# Fitting a nanobody to a charged patch of helix and loop

A surface that mixes charged and oily groups is awkward to bind. Covering a charge strips away its water, so a binder has to supply polar partners while still fitting the nonpolar patches between them. That is the problem at this site on an isochorismatase-like domain-containing protein from Gammaproteobacteria. All structures and binding effects here come from computation, not measurement.

The target sequence: MTLIDRHRTSVLFIDMQERLVPEVELGDLFASMCERLMAWLGDQQGGVVVTEHCVDKLGNTVFEVPKTATRLDKTAFSAIKQHSVQVVAPQRQVIVLGMESHVCVFQTVMDLLDAGKQVFVVSDLVASRDPIDKTVALARMQATGAVIVTIEMVLFEWVRNASDESFGSMLKLVKHLRQKKNANS

The starting nanobody: QVQLVESGGGSVQAGGSLRLSCAASGQTSSLKAVGWFRQAPGKEREGVAALIIYADLAYYADSVKGRFTVSLDNAKNTVYLQMNSLKPEDTALYYCAASSKFFSGHLEPERYDYWGQGTQVTVSA

The two are predicted to dock like this:
Amino acid sequence: MTLIDRHRTSVLFIDMQERLVPEVELGDLFASMCERLMAWLGDQQGGVVVTEHCVDKLGNTVFEVPKTATRLDKTAFSAIKQHSVQVVAPQRQVIVLGMESHVCVFQTVMDLLDAGKQVFVVSDLVASRDPIDKTVALARMQATGAVIVTIEMVLFEWVRNASDESFGSMLKLVKHLRQKKNANS
Amino acid sequence: QVQLVESGGGSVQAGGSLRLSCAASGQTSSLKAVGWFRQAPGKEREGVAALIIYADLAYYADSVKGRFTVSLDNAKNTVYLQMNSLKPEDTALYYCAASSKFFSGHLEPERYDYWGQGTQVTVSA
């Protein structure tokens, strides 16, 4: 199955931390979109996992993390090198977002692919300090078998039918994200 | 440097409403979050409401959810706290606070860099 199935998906937020977010271009936009998605997923009871790299040095995740989410601290760049795949990504499908695209995101995605997961990398919700690092990382992850998606693809694949009870809230989120992106272009 | 000046405090009977204002000036374009805090006599300062500016998201203390609403008027650089269905236990000195940093714990006063002088709210039974 190539589409995202909300009942078989883990959502992995990588290293959205206090001392990292200010380092990426358009950090406000990036943080806004990720925070709005996490808040929306809390209403949808998604399987959410959050990683934090060297928390004592880099600080906590910059937005409120639901109590139902799994929080994992690490010192390895790949979350899989320090936590089991069952803990990091319990579901068959894994939606991946966060930072940096070419470091912790990249190495985690490569290990998830090696573990046989279907990995979806959200291209407009991953960031690096240098845009070229993001561009090259996405190309290499795709060449290795990751599925590159956008946040709108995630949302519309999650809510596949306009009659779904989640459609109204999903559409409000889509409108908000479009407005934020347009103000930034 | 950001300066914050609260206004709108006063006395009201239980069940009444007040709207607090917090005028921000200075380098306000760098602000990431604005919060309202309160301190009753003999108690610690506590978070009431916070607005995450870049995300348009608000957080509320459980004791005020459904009764208080935080909002921002960007054109006036003014943050509002609408307080409805006031109770005697809402009596406190109310502070506006702001931060230019990304952080979590938005209702924790130690996370905020800039503070106003406070405005008194008194709710009589």
């Amino acid at each position: 199955m190539t589409l995202i199935d909300r009942h078989r998906t883990s959502v992995l937020f990588i290293d959205m931390q206090e001392r990292l977010v200010p380092e990426v271009e358009l950090g406000d936009l990036f943080a806004s979109m990720c925070e709005r998605l996490m808040a929306w997923l809390g209403d949808q009871q998604g399987g959410v996992v959050v990683t934090e790299h060297c928390v004592d040095k880099l600080g906590n995740t910059v937005f409120e993390v639901p109590k139902t989410a799994t929080r994992l601290d690490k010192t390895a760049f790949s979350a899989i090198k320090q936590h089991s795949v069952q803990v990091v990504a319990p579901q068959r499908q894994v939606i991946v977002l966060g930072m940096e695209s070419h470091v912790c995101v990249f190495q985690t995605v490569m290990d998830l692919l090696d573990a046989g997961k279907q990995v979806f990398v959200v291209s407009d919700l991953v960031a690096s300090r240098d845009p070229i690092d993001k561009t090259v990382a996405l190309a290499r992850m795709q060449a290795t078998g990751a599925v590159i998606v956008t946040i709108e693809m995630v949302l519309f694949e999650w809510v596949r039918n306009a009659s779904d009870e989640s459609f109204g809230s999903m559409l409000k989120l889509v409108k908000h994200l479009r407005q934020k992106k347009n103000a930034n272009s | 440097q950001v300066q914050l000046v609260e206004s709108g405090g006063g006395s009201v009977q239980a069940g009444g409403s007040l709207r607090l204002s917090c005028a921000a000036s200075g380098q306000t374009s760098s602000l990431k979050a604005v919060g309202w805090f309160r301190q009753a006599p003999g108690k610690e300062r506590e978070g009431v409401a916070a607005l995450i500016i870049y995300a348009d998201l608000a957080y509320y203390a459980d004791s005020v959810k459904g009764r208080f609403t935080v909002s921002l008027d960007n054109a006036k650089n003014t943050v509002y706290l609408q307080m409805n269905s006031l109770k005697p236990e809402d009596t406190a000195l109310y502070y506006c606070a702001a931060s230019s940093k990304f952080f979590s714990g938005h209702l924790e006063p130690e996370r905020y860099d800039y503070w106003g002088q406070g405005t008194q709210v008194t709710v009589s039974a």

Numbering runs sequentially along each chain, without an antibody scheme. The nanobody's CDR2 loop lies against a target helix bearing Asp28, Ser32, Glu35 and Arg36, while CDR3 follows the target loop from Thr61 to Glu64. Mutations are always in the nanobody, and each round builds on, and is compared with, the best design so far.

## The aromatic side chains of CDR2 and CDR3

What happens with Phe102→Leu and His106→Ile? Phe102 rests against the target's Val21, Pro22, Asp28, Ala31 and Val62, while His106 hydrogen-bonds to its Glu64. The pair brings a large predicted loss, with no reliable binding pose. Either mutation could be responsible.

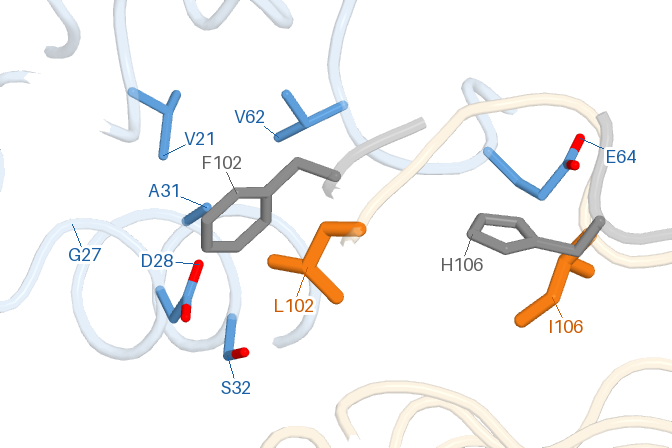
Phe102→Leu and His106→Ile near the target's Val21, Val62 and Glu64, with old side chains gray, new ones orange and target residues blue. Dashes in these pictures mark polar contacts in a single prediction; the description keeps to bonds found in a majority of the models.

Can Tyr54→Leu and Tyr59→Ile stand in for the CDR2 tyrosines? Both rings hydrogen-bond to the target's Glu35, with Tyr54 also covering Asp28, Ala31 and Ser32, and Tyr59 touching Glu64. The variant is predicted to bind far more weakly and finds no clear placement. Neither replacement offers the glutamate a hydroxyl, which may matter.

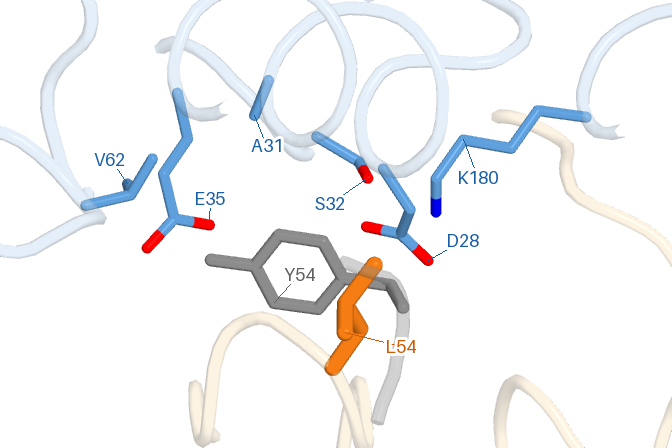
Tyr54→Leu beside the target's Asp28, Ser32 and Glu35.

How does Phe102→Leu fare alone? The ring spans the target's largely nonpolar patch around Val21 and Val62. Replacing it gives a much poorer predicted binder, without a dependable pose. In this arrangement of the loops, leucine may be too small to bridge the patch.

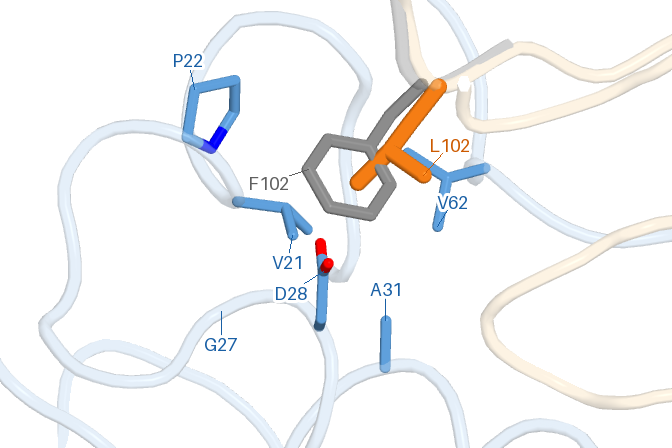
Phe102→Leu, overlaid on the earlier pose, near the target's Val21, Pro22 and Val62.

What about Tyr54→Asp with Ser104→His? Tyr54 lies on the target helix, and Ser104 hydrogen-bonds to the target's Glu18 and the backbone of Thr61. This design comes out far behind in the prediction, its position uncertain. Aspartate could be repelled by the target's Asp28 and Glu35, and histidine could crowd the loop.

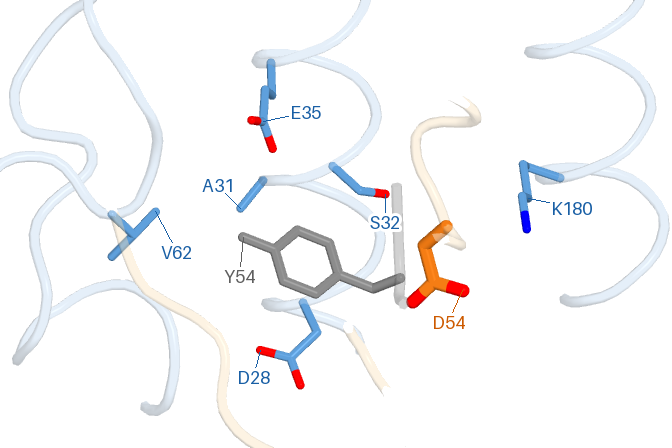
Tyr54→Asp near the target's Asp28 and Glu35.

Does the interface accept Tyr54→Leu with Phe102→Gly? Both original rings touch the target's Asp28 and Ala31. The mutations are predicted to destabilize the complex severely, and no convincing pose emerges. Glycine leaves the Val62 patch without a side-chain partner, a plausible part of the cost.

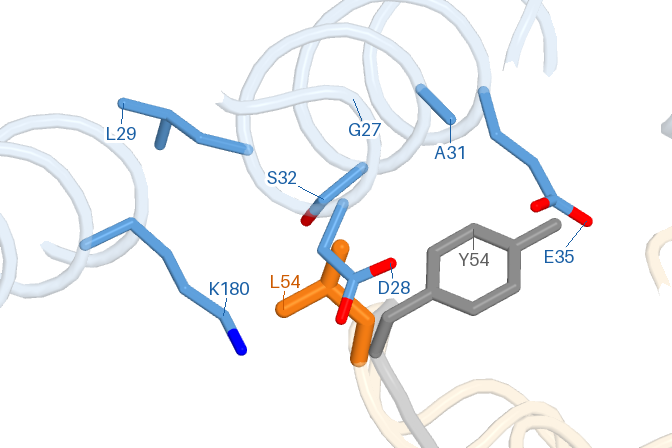
Tyr54→Leu, placed on the earlier pose, beside the target's Asp28, Ala31 and Ser32.

What do Tyr54→Val and Tyr59→Phe do? They replace both tyrosines that bond to the target's Glu35, keeping a ring at 59. The result is another large predicted loss with no trustworthy pose. The missing hydroxyls and the reduced bulk at 54 are both suspects, so the starting design stays.

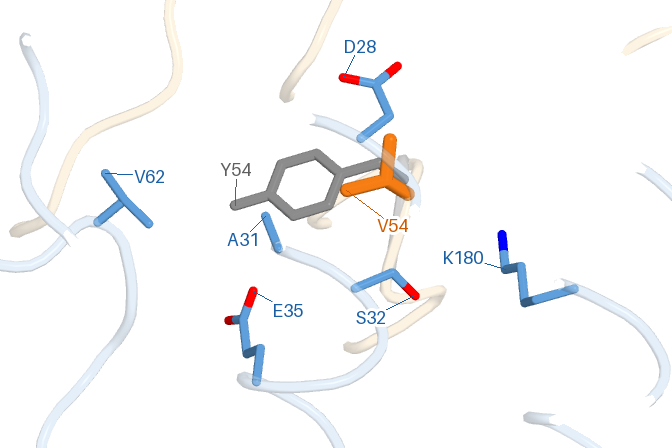
Tyr54→Val, superimposed on the earlier pose, near the target's Ser32 and Glu35.

## Contacts with the helix and the loop

How do Ala55→Ser and His106→Ile work together? Ala55 sits against the target's Ser32 and Glu35, and His106 bonds to Glu64 through both side chain and backbone. The variant is predicted to bind more tightly and becomes the best design so far. Ser55 hydrogen-bonds to Glu35, while Ile106 keeps the backbone bond and leans on Glu64.

The pose also shifts. The nanobody's Asp56 gains a salt bridge to the target's Arg36 and Ile52 meets its Phe63, while the nanobody's Lys32 loses its bridge to Asp28. The benefit may come from this wider rearrangement, and neither mutation can claim it alone.

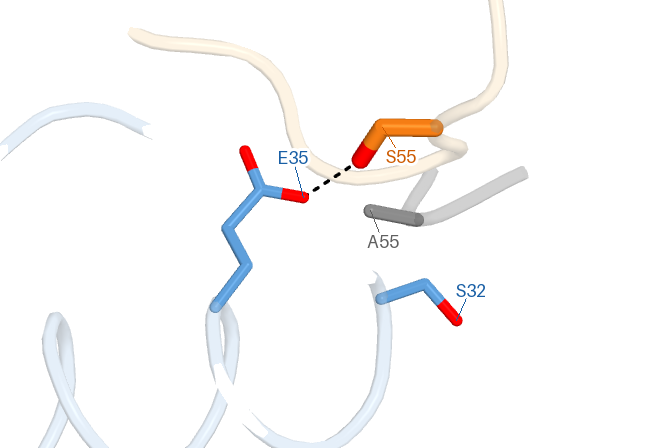
Ala55→Ser beside the target's Ser32 and Glu35.

Does Arg111→Lys make a difference? Arg111 pairs with the target's Glu18 in the starting design, but has no lasting contact in the shifted pose. The swap is a predicted gain and is carried forward. Lysine makes no lasting contact either, so the contacts leave this result unexplained.

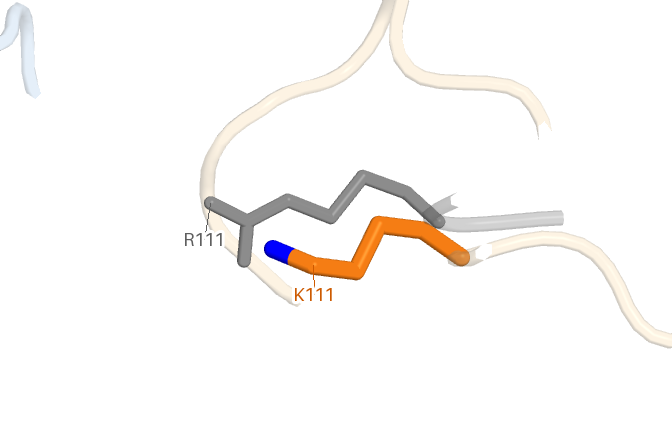
Arg111→Lys, with no target residue close enough to draw.

What follows from Tyr54→Ile and Asp56→Gly? Tyr54 now reaches from the target helix to Val62, and Asp56 forms salt bridges with the target's Arg36 and Lys180 and a hydrogen bond with His176. The design is a far poorer predicted binder, with no settled pose. Losing the aspartate's charge pairing is a likely contributor, though the pair cannot be separated.

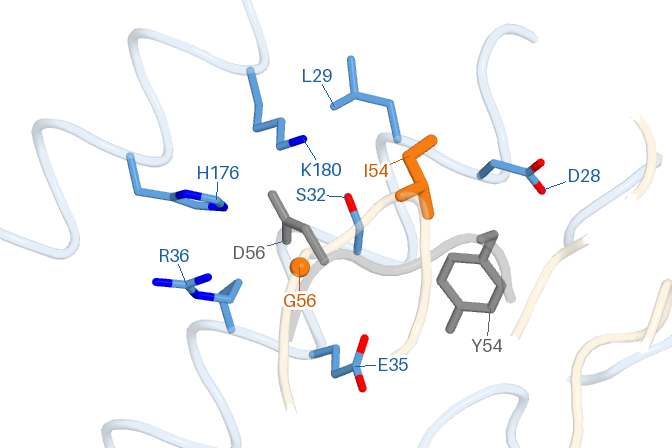
Tyr54→Ile and Asp56→Gly near the target's Ser32, Arg36, His176 and Lys180.

What if both Ser55→Ala and Ser104→Gly are made? These serines hydrogen-bond to the target's Glu35 and Arg71, respectively. The variant falls far behind in the prediction and cannot be placed with confidence. This pose may depend on one or both hydroxyls.

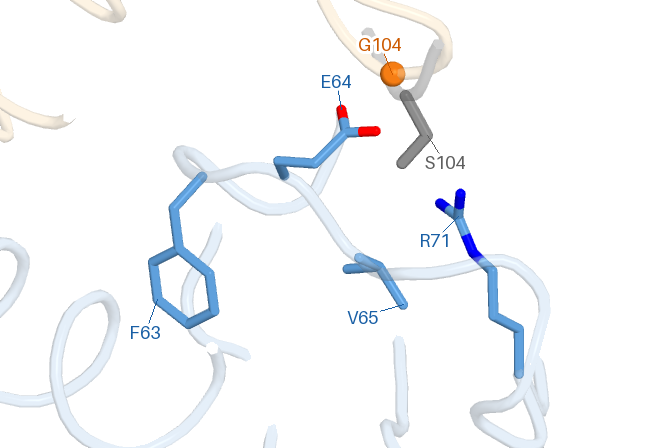
Ser104→Gly, laid over the earlier pose, near the target's Glu64 and Arg71.

Where do Ile52→Ser, Ser55→Ala and Phe102→Leu lead? Ile52 touches the target's Phe63, Ser55 bonds to Glu35, and Phe102 rests on Glu18 and Val62. Together the mutations are predicted to stabilize the complex, and all are kept.

The pose moves again. Ser52 takes over the bond to the target's Glu35, Ala55 nestles against Ser32, Glu35 and Arg36, and Leu102 meets Asp28 and Val62. The nanobody's Lys32 regains its salt bridge, while Asp56 loses its pairing with Arg36. Relocating the hydroxyl may be what makes alanine acceptable. Leucine, costly alone in the starting design, appears to depend on its surroundings.

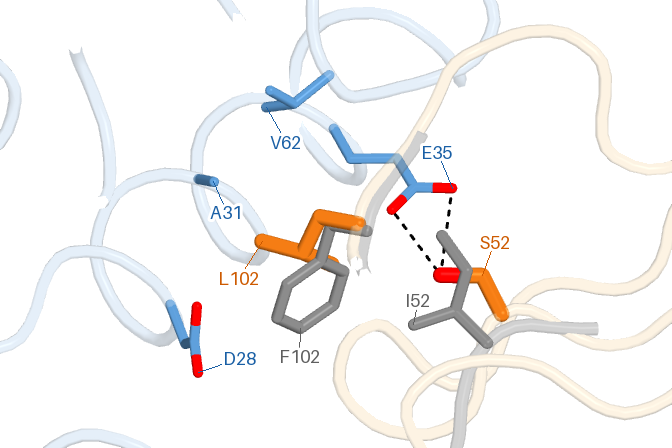
Phe102→Leu and Ile52→Ser near the target's Asp28, Glu35 and Val62, with the old binder laid onto the new pose.

## Around the target's charged groups

How does the site respond to Asp56→Arg and Gly105→Asn? Asp56 now only grazes the target's Arg36 and His176, and the backbone of Gly105 bonds to Glu64. Predicted binding is much weaker, with no credible pose. Arginine would bring positive charge toward the target's Arg36 and Lys180, and asparagine might disturb a backbone shape suited to glycine.

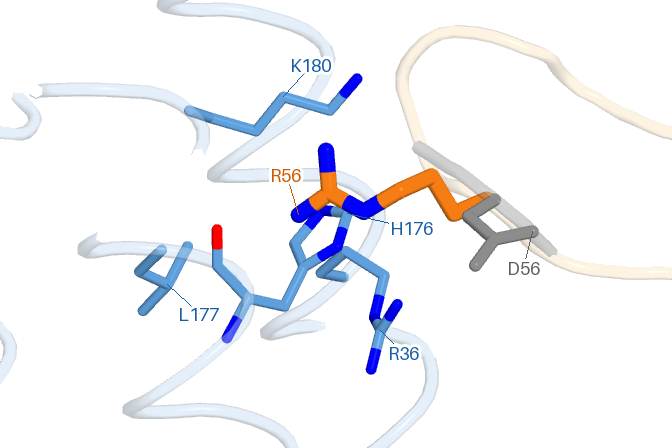
Asp56→Arg, set on the earlier pose, near the target's Arg36, His176 and Lys180.

And Phe103→Asp with Ile106→Leu? Phe103 bonds backbone to backbone with the target's Val62, while Ile106 bonds to and rests on Glu64. The predicted loss is large. Asp103 keeps the backbone bond but sits close to the target's Glu18, and Leu106 hardly reaches Glu64. Charge repulsion and a looser hold on the loop could both contribute.

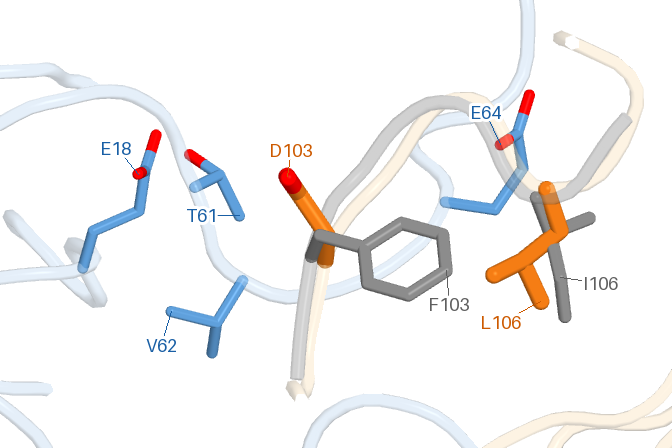
Phe103→Asp and Ile106→Leu beside the target's Glu18, Val62 and Glu64.

## The helix face and its neighbors

What comes of Ser30→Asn, Tyr54→His and Leu57→Phe? Ser30 has no persistent target contact, Tyr54 covers the target's Asp28, Leu29 and Ser32, and Leu57 lies on Glu35 and Arg36. This is a poorer predicted binder. Asn30 stays out of contact, His54 hydrogen-bonds to Glu35 and the backbone of Asp28, and Phe57 trades Glu35 for Ala39. The added hydrogen bonds may not repay the altered packing.

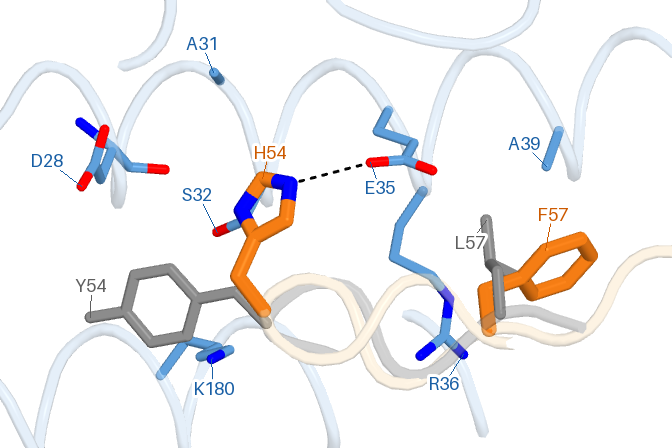
Tyr54→His and Leu57→Phe along the target's Asp28, Glu35, Arg36 and Ala39.

How do Tyr54→Ile and Ser104→Gly fare in this pose? Tyr54 lies on the helix with its backbone bonded to the target's Lys180, and Ser104 merely brushes the Thr61–Glu64 loop. The pair comes out ahead in the prediction and is retained.

Ile54 keeps the contacts with the target's Ser32 and Lys180, Gly104 bonds backbone to backbone with Thr61, and the nanobody's Lys111 forms a salt bridge with Glu18. Glycine may let CDR3 settle closer. Both mutations appear in earlier predicted losses, but with different partners and in a pose where the old side chains made hydrogen bonds.

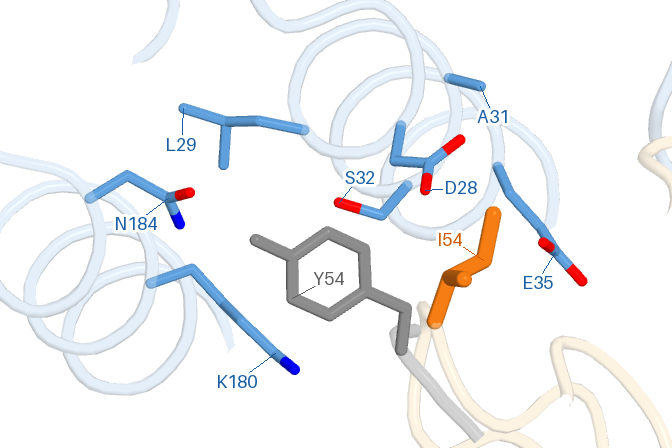
Tyr54→Ile near the target's Asp28, Ser32 and Lys180.

What is the effect of Ile53→Thr and Ala55→His? Ile53 is just within reach of the target's Lys180, and Ala55 fits against Ser32, Glu35 and Arg36. The mutations are predicted to destabilize the complex greatly. Thr53 makes no stable contact. His55 reaches the target's Phe63 and bonds to Glu35, but loses Arg36, and the nanobody's Ser52 lets go of Glu35. The larger ring probably disrupts a close fit.

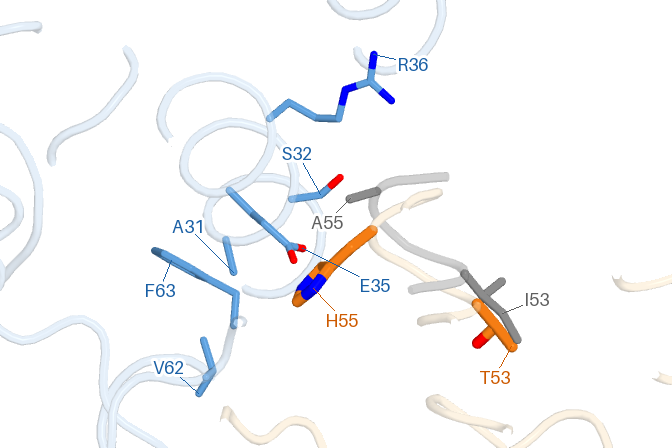
Ala55→His and Ile53→Thr near the target's Glu35, Arg36 and Phe63.

## What this target wants

The best design overall carries Ile52→Ser, Tyr54→Ile, Phe102→Leu, Ser104→Gly, His106→Ile and Arg111→Lys. It is a far better predicted binder than the start, with a confidently modelled interface.

Its sequence: QVQLVESGGGSVQAGGSLRLSCAASGQTSSLKAVGWFRQAPGKEREGVAALSIIADLAYYADSVKGRFTVSLDNAKNTVYLQMNSLKPEDTALYYCAASSKLFGGILEPEKYDYWGQGTQVTVSA

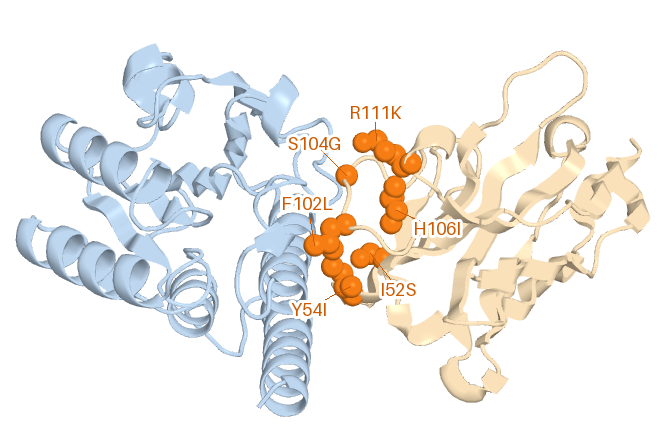
The final complex, with the target pale blue, the binder pale orange and side chains that differ from the start as orange spheres.

Along the helix, the predictions favor hydroxyls for the target's Glu35, supplied by the nanobody's Ser52 and Tyr59. Around them sit nonpolar side chains: Ile54 on the target's Ser32, a small Ala55 tucked against the helix, and Leu57 over Glu35 and Arg36.

Along the loop, they favor backbone hydrogen bonds from the nanobody's Phe103, Gly104, Gly105 and Ile106 to the target's Val62, Thr61 and Glu64, with hydrophobic Leu102 covering Val21 and Val62. Lysines at nanobody positions 32 and 111 pair with the target's Asp28 and Glu18.

The predictions argue against acids at nanobody positions 54 and 103, arginine at 56, and added bulk at 55, 104 or 105, although each was tested only alongside another mutation. They also caution against removing a hydroxyl from Glu35 without supplying another, and against judging a side chain apart from its neighbors and the pose they create.